Scientist: What is the target?

Colleague: A CheY or CheY-like receiver domain from Pseudobacteriovorax antillogorgiicola. The site combines a helical surface of hydrophobic and positively charged side chains with a neighbouring loop.

Scientist: The target sequence is MTQKKVTLLLVDDEKMNTMILSRRLRKEGFDIDEAGDGQQAVASVLNKHKPDLILMDLMMPVMDGWEATKQIKQKFPDVKIIAVSAKVDEEFHTIEQGFDGFCAKPINFKVLIKKIEQVLNLDSAA

Our starting binder, a 72-residue miniprotein, is MPPEYLNVDDLELLIGYLERKLRRMAGQRTPEYRRSLRLLRRYRRLARHYRRTGEGTEEQAEDRYRRYLRRQ

Backbone model:
């Protein structure tokens, strides 16, 4: 039924991080949008095409990923959001705050792909 | 970005970015300029090392990271 590319929104205030990850994810066939902070992420979801999944860095200036996730889920509860954090002990709290997954920094690209597939239920179709 | 994660293609991408950034900042002796220059030099050294040794492929970067995680 669906032939549409999966659209990911990458939310990270470190430009070099998003450049690398965006390049690698596009090679895997994803469409990629980018946001530099939580406020831009909220604006992107509200004003552009709704992504299938958001990779949300938790620690950002202006608006952090916790607040951005709250606002996005309030409006669009069906958008999937994976938290990205260097602090592995935050994983339990992300579950409590409504994130759909957690990925520790530094990001292992193969692990990230599997997590994306699990959260979007792409893996189960196989 | 931790060096374990970077392959040669990633390094070249970041080197290009830092070169353009530093060109825009030419004549500015700011802390940001100096930090960017140090990072550029580090990435250039690492890229040269990987090219010399053959250790900078996408597979090898993934393998280094996977070994790191096994010790967690």
């Amino acid at each position: 039924m669906t032939q549409k590319k999966v659209t990911l929104l990458l939310v990270d205030d470190e430009k070099m991080n998003t450049m690398i990850l965006s390049r690698r994810l596009r090679k895997e066939g994803f469409d990629i949008d980018e946001a530099g902070d939580g406020q831009q992420a909220v604006a992107s979801v509200l004003n552009k095409h709704k992504p299938d999944l958001i990779l949300m860095d938790l620690m950002m200036p202006v608006m952090d990923g916790w607040e951005a996730t709250k606002q996005i889920k309030q409006k669009f509860p069906d958008v999937k959001i994976i938290a990205v954090s260097a602090k592995v002990d935050e994983e339990f709290h992300t579950i409590e705050q409504g994130f759909d997954g957690f990925c520790a920094k530094p990001i292992n690209f193969k692990v990230l792909i599997k997590k994306i597939e699990q959260v979007l239920n792409l893996d189960s179709a196989a | 970005m931790p060096p374990e994660y970077l392959n040669v293609d990633d390094l070249e991408l970041l080197i290009g970015y830092l070169e353009r950034k530093l060109r825009r900042m030419a004549g500015q002796r700011t802390p940001e300029y100096r930090r960017s220059l140090r990072l550029l030099r580090r990435y250039r050294r690492l890229a040269r090392h990987y090219r010399r040794t053959g250790e900078g492929t996408e597979e090898q970067a993934e393998d280094r990271y996977r070994r790191y995680l096994r010790r967690q």

How do we judge changes to the binder?

Colleague: Against the baseline, the best design so far. All structures and shifts in binding here are computed predictions, not measurements.

Scientist: The first round is L13A+E62L+Y65P. L13 touches target M19 and R23, E62 touches K110, and Y65 meets P106 and I107.

Colleague: The set is expected to reduce affinity, and no reliable pose emerges. Alanine gives up bulk and proline may disrupt the third helix, but their effects can't be separated.

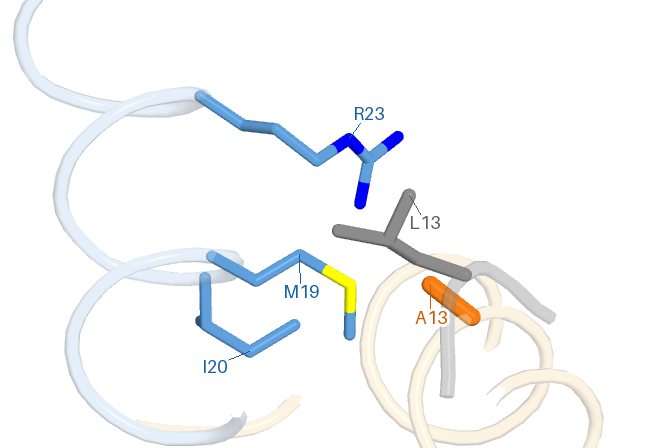
L13A beside target M19, I20 and R23, with the old side chain gray, the new one orange and target residues blue. Throughout, dashed lines are the polar contacts of just the one model drawn; only those that persist from model to model count as bonds in the text.

Scientist: What about L39R? In the binder's second helix, L39 lies against target M16.

Colleague: Predicted affinity is about unchanged. Arginine still touches M16, perhaps through its hydrocarbon stem, while binder E58 loses its salt bridge to target K27.

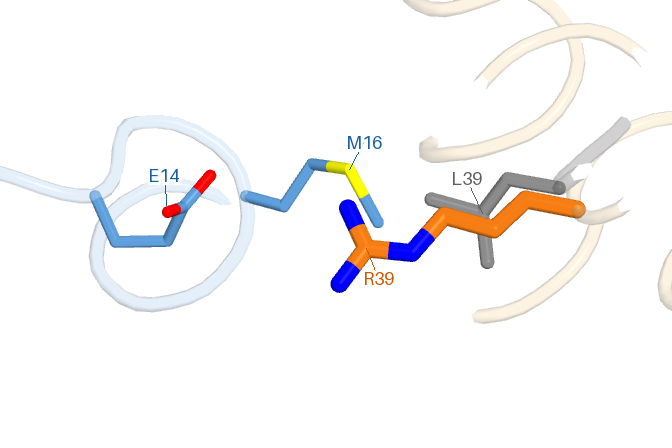
L39R near target E14 and M16.

Scientist: And L39N, at that same contact with target M16?

Colleague: Again, little change in affinity is expected. The short, polar asparagine only grazes M16, suggesting this contact contributes little.

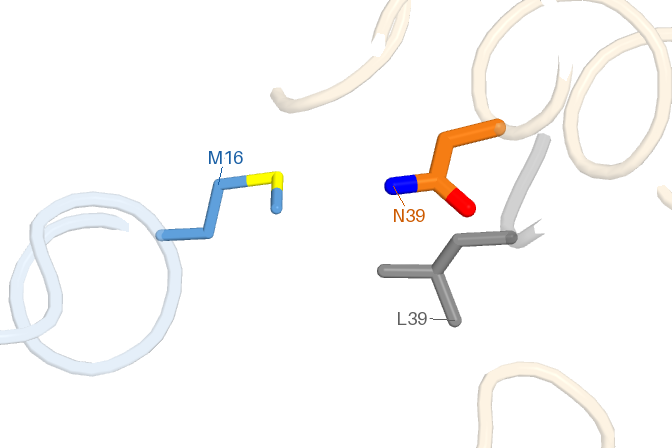
L39N near target M16.

Scientist: Y5W changes a binder loop residue with no consistent target contact.

Colleague: Affinity is expected to hold level. W5 meets target P106 and hydrogen-bonds through the backbone to R24, and binder N7 hydrogen-bonds to R23. These additions bring no clear benefit, so Y5 stays.

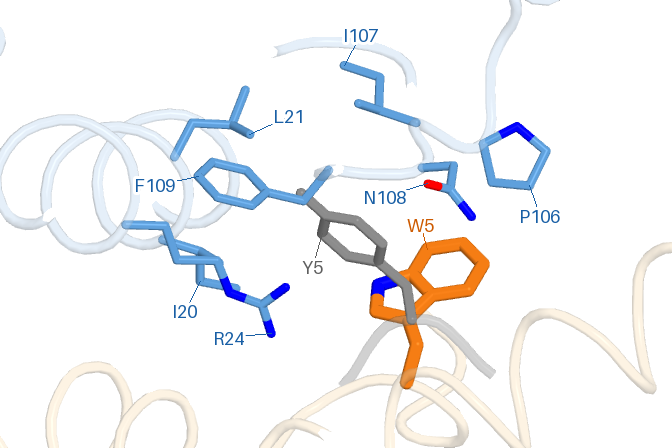
Y5W with target residues including R24 and P106.

Scientist: Y17D? That first-helix tyrosine covers target K15, M16 and M19.

Colleague: It is expected to reduce affinity sharply, leaving the binder's placement uncertain. Aspartate probably fails because it removes a broad ring and puts charge beside two methionines.

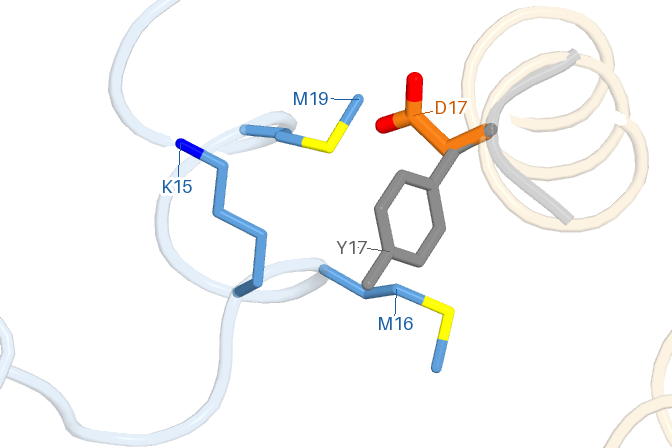
Y17D laid onto the earlier pose, with target K15, M16 and M19.

Scientist: L69F alters a third-helix residue resting on target N108.

Colleague: Predicted affinity hardly moves. F69 rests on P106 instead, and binder Y65 hydrogen-bonds to the backbone of target N108, apparently an even trade.

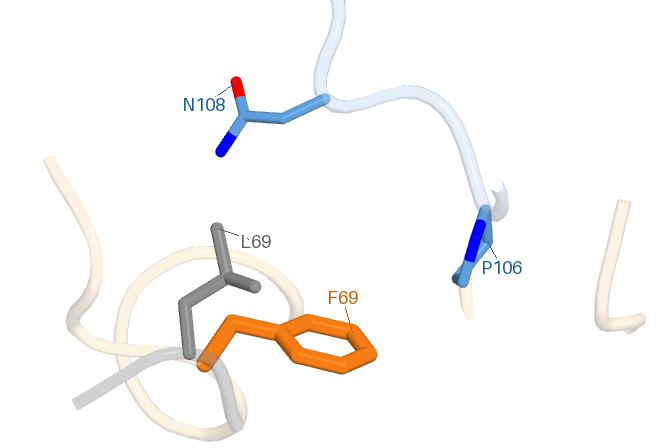
L69F near target P106 and N108.

Scientist: How about L18Y+Y65F+L69I? L18 touches target M16, Y65 touches P106 and I107, and L69 touches N108.

Colleague: Together they are expected to reduce affinity, with no dependable pose. Tyrosine might crowd M16, or the reshaped third helix might fit the target loop poorly.

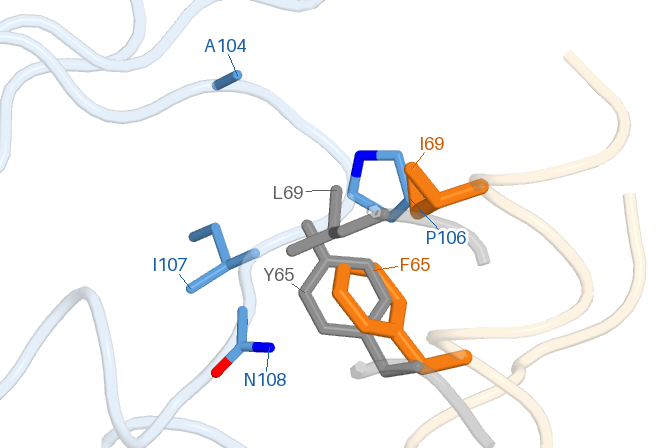
Y65F and L69I near target P106, I107 and N108.

Scientist: D10E? In the first helix, D10 touches target I20 and forms salt bridges with R23 and R24.

Colleague: This is expected to enhance affinity and becomes the baseline. E10 keeps I20 and the R24 bridge but loses the R23 bridge. Binder L13 also loses R23, and Y65 loses P106. The longer acid may reach R24 more comfortably, but the contacts alone don't explain the gain.

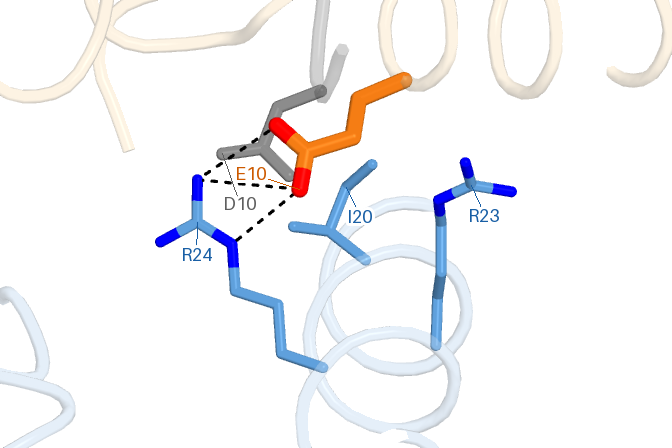
D10E with target I20, R23 and R24.

Scientist: Then L39M, where the leucine now only brushes target M16?

Colleague: No real shift in affinity is expected, though M39 and binder Y43 both settle against M16. Position 39 seems tolerant of quite different chemistry, and L39 stays.

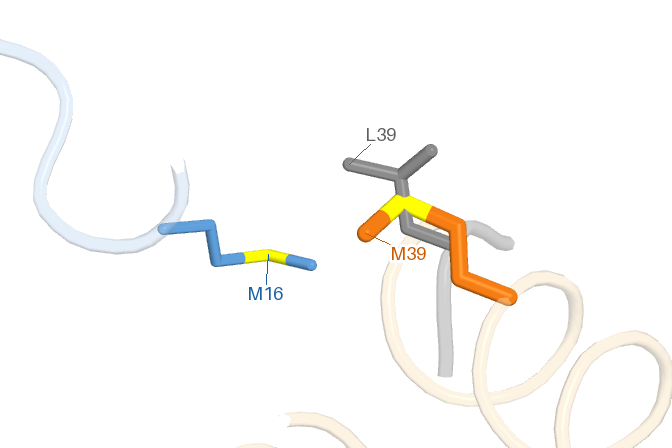
L39M near target M16.

Scientist: D9W+Y65N? D9 forms a salt bridge with target R23, and Y65 lightly touches I107.

Colleague: The pair is expected to reduce affinity, and the pose becomes unclear. Losing either the charge pairing or the ring near the target loop could be responsible.

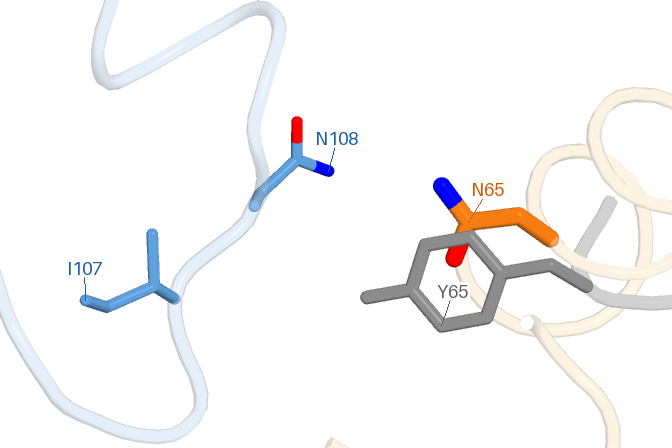
Y65N near target I107 and N108.

Scientist: Take E10Q+L13F. E10 contacts target I20 and bridges to R24, while L13 touches M19.

Colleague: They are expected to reduce affinity greatly, with no convincing placement. Glutamine has glutamate's length without its charge, and a rigid phenylalanine may fit poorly beside M19.

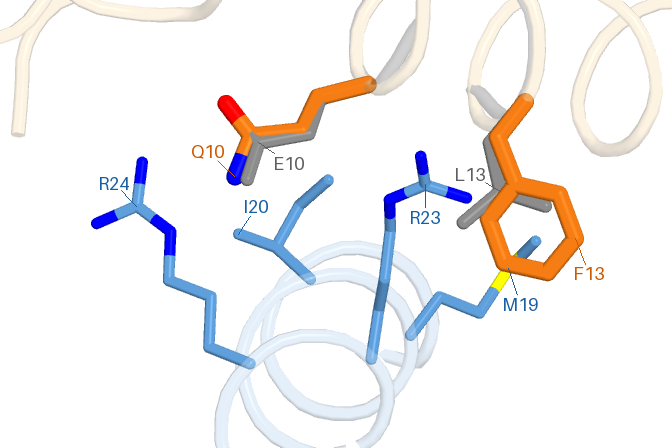
E10Q and L13F laid onto the earlier pose, with target M19, I20, R23 and R24.

Scientist: And P3G+E10M? P3, in the binder's opening loop, has no lasting contact, and E10 meets target I20 and R24.

Colleague: This is expected to reduce affinity, and the pose is unresolved. Methionine could cover I20 but cannot form a salt bridge, and glycine may loosen the loop.

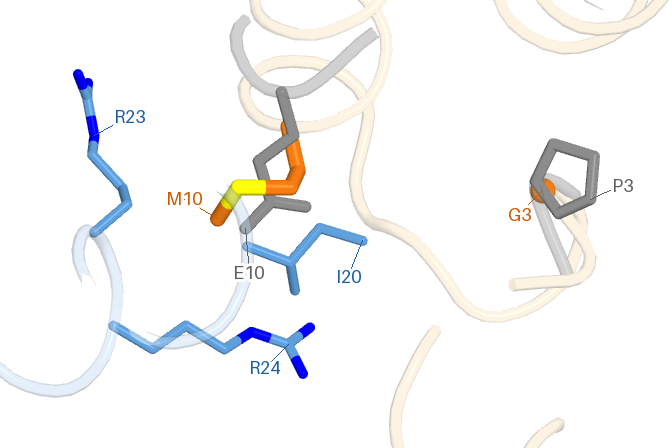
P3G and E10M, with target I20, R23 and R24.

Scientist: N7S+L13M? Loop residue N7 has no regular target contact, and L13 touches target M19.

Colleague: The pair is expected to enhance affinity, so both changes join the baseline. M13 spans target M19, I20 and R23, and binder E58 gains a bridge to R23. S7 makes no regular contact. Methionine's flexible reach is a plausible cause, though it isn't tested alone.

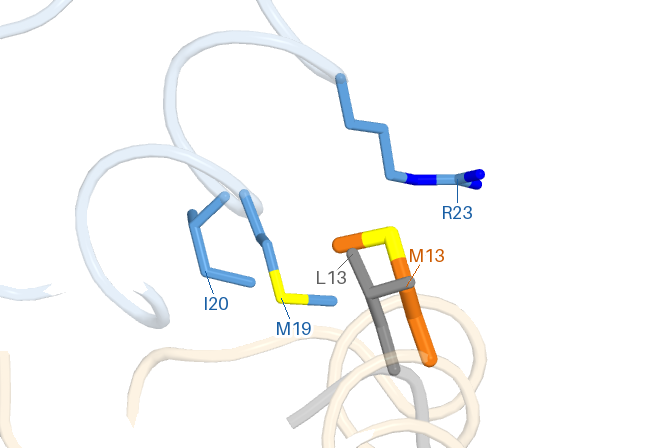
L13M with target M19, I20 and R23.

Scientist: Consider L6H+E10N+E58Y. L6 and E10 touch target I20, E10 bridges to R24, and E58 bridges to R23 and K27.

Colleague: The set is expected to reduce affinity steeply, without a trustworthy pose. It removes acids facing the target's positive patch and makes a hydrophobic contact more polar, and either could hurt.

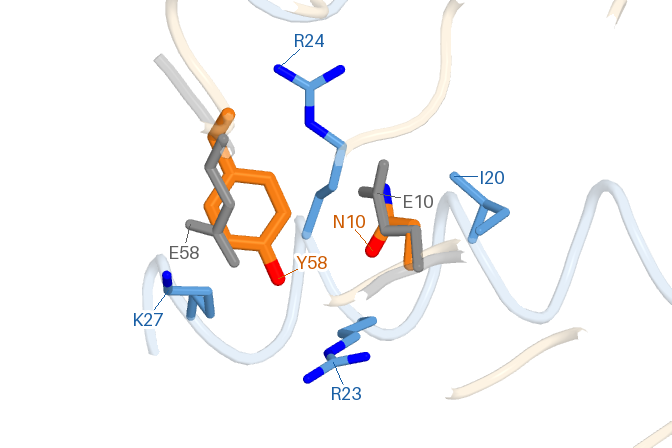
E10N and E58Y with target I20, R23, R24 and K27.

Scientist: E10Q+L18H? E10 meets target I20 and R24, and L18 lies against M16.

Colleague: These are expected to reduce affinity heavily, and no clear pose forms. Histidine may suit M16 poorly. Every round removing the acid at position 10 loses ground, suggesting its charge matters, although other changes always accompany it.

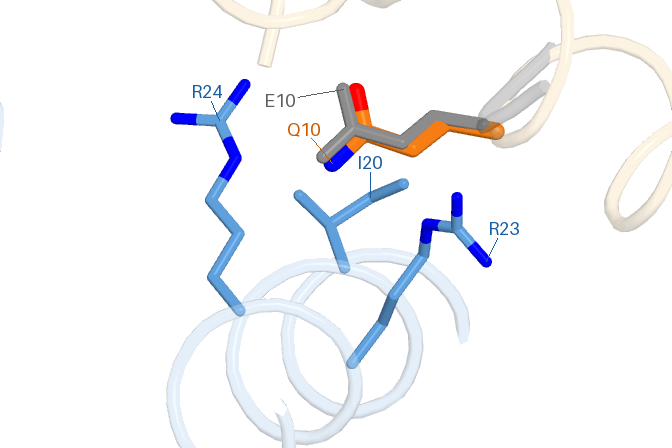
E10Q laid onto the earlier pose, with target I20, R23 and R24.

Scientist: What of D9L+E62V+Y68T? D9 bridges to target R23, while E62 skims K110 and Y68 skims P106.

Colleague: They are expected to reduce affinity. L9 only grazes R23, and V62 and T68 make no stable contact. Binder M13 loses target I20, though Y65 gains N108. The missing salt bridge may contribute, as may valine and threonine, which favor helices less.

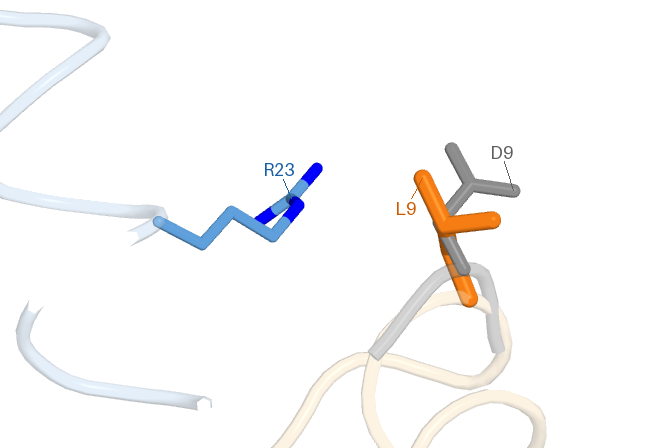
D9L near target R23.

Scientist: Y43F+E58D+Y65W? Y43 brushes target M16, E58 bridges to R23 and K27, and Y65 touches I107 and hydrogen-bonds to its backbone.

Colleague: This combination is expected to enhance affinity substantially and becomes the baseline. F43 sits against M16, and D58 retains the bridges. W65 keeps the hydrogen bond and lies against P106 and F109. Fuller hydrophobic coverage is a likely reason, but no single change can take the credit.

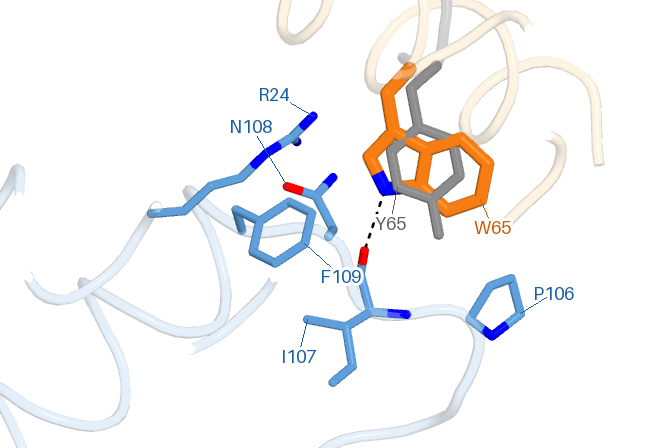
Y65W with target residues including P106, I107 and F109.

Scientist: And L14Q? In the first helix, L14 nestles among target M16, M19 and I20.

Colleague: It is expected to reduce affinity severely, with no well-defined pose. A polar amide probably cannot replace leucine in the middle of that hydrophobic patch.

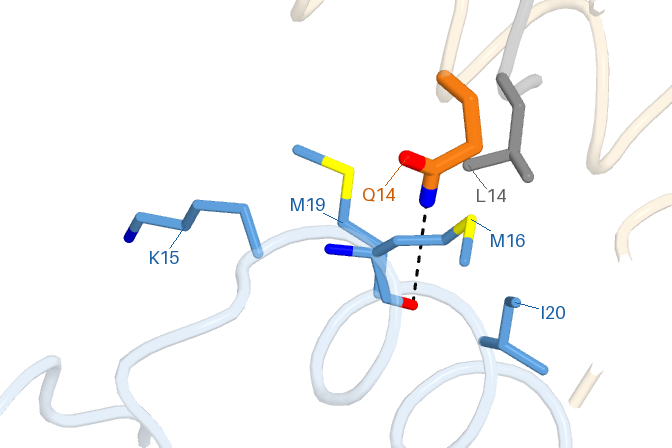
L14Q with target K15, M16, M19 and I20.

Scientist: Which design comes out best overall?

Colleague: The one carrying N7S+D10E+L13M+Y43F+E58D+Y65W. Its modelled interface is confident, and its predicted affinity is far above the start's.

Its sequence is MPPEYLSVDELEMLIGYLERKLRRMAGQRTPEYRRSLRLLRRFRRLARHYRRTGEGTDEQAEDRWRRYLRRQ

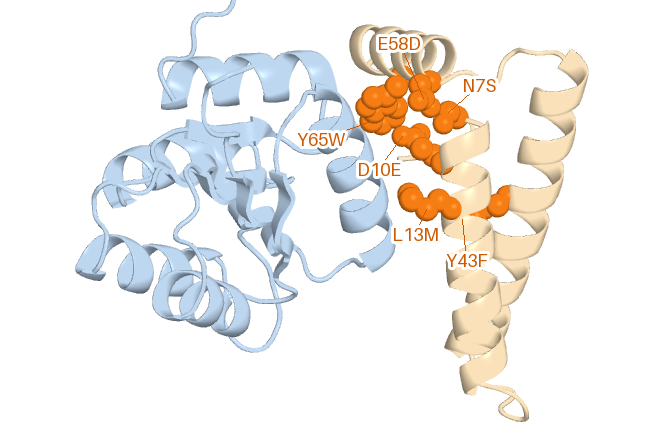
The final complex, with the target pale blue, the binder pale orange and side chains differing from the start as orange spheres.

Scientist: So what does this target want from a binder?

Colleague: The predictions favor hydrophobic coverage of target M16, M19 and I20. Binder L14 and Y17 have the clearest support, since making either one polar or charged alone is very costly. L6, M13, L18 and F43 complete that surface.

They also favor acids facing the target's positive patch: binder D9 at R23, E10 at R24 and, in the final model, R23 too, and D58 at R23 and K27. At target P106 through F109, they favor a large aromatic such as binder W65, with L69 alongside, though that evidence comes from combined changes.

Avoid putting small or polar side chains in place of that hydrophobic core, neutralizing the acids, or placing proline in the third helix. Extra contacts alone, as at binder positions 5 and 39, need not improve predicted affinity.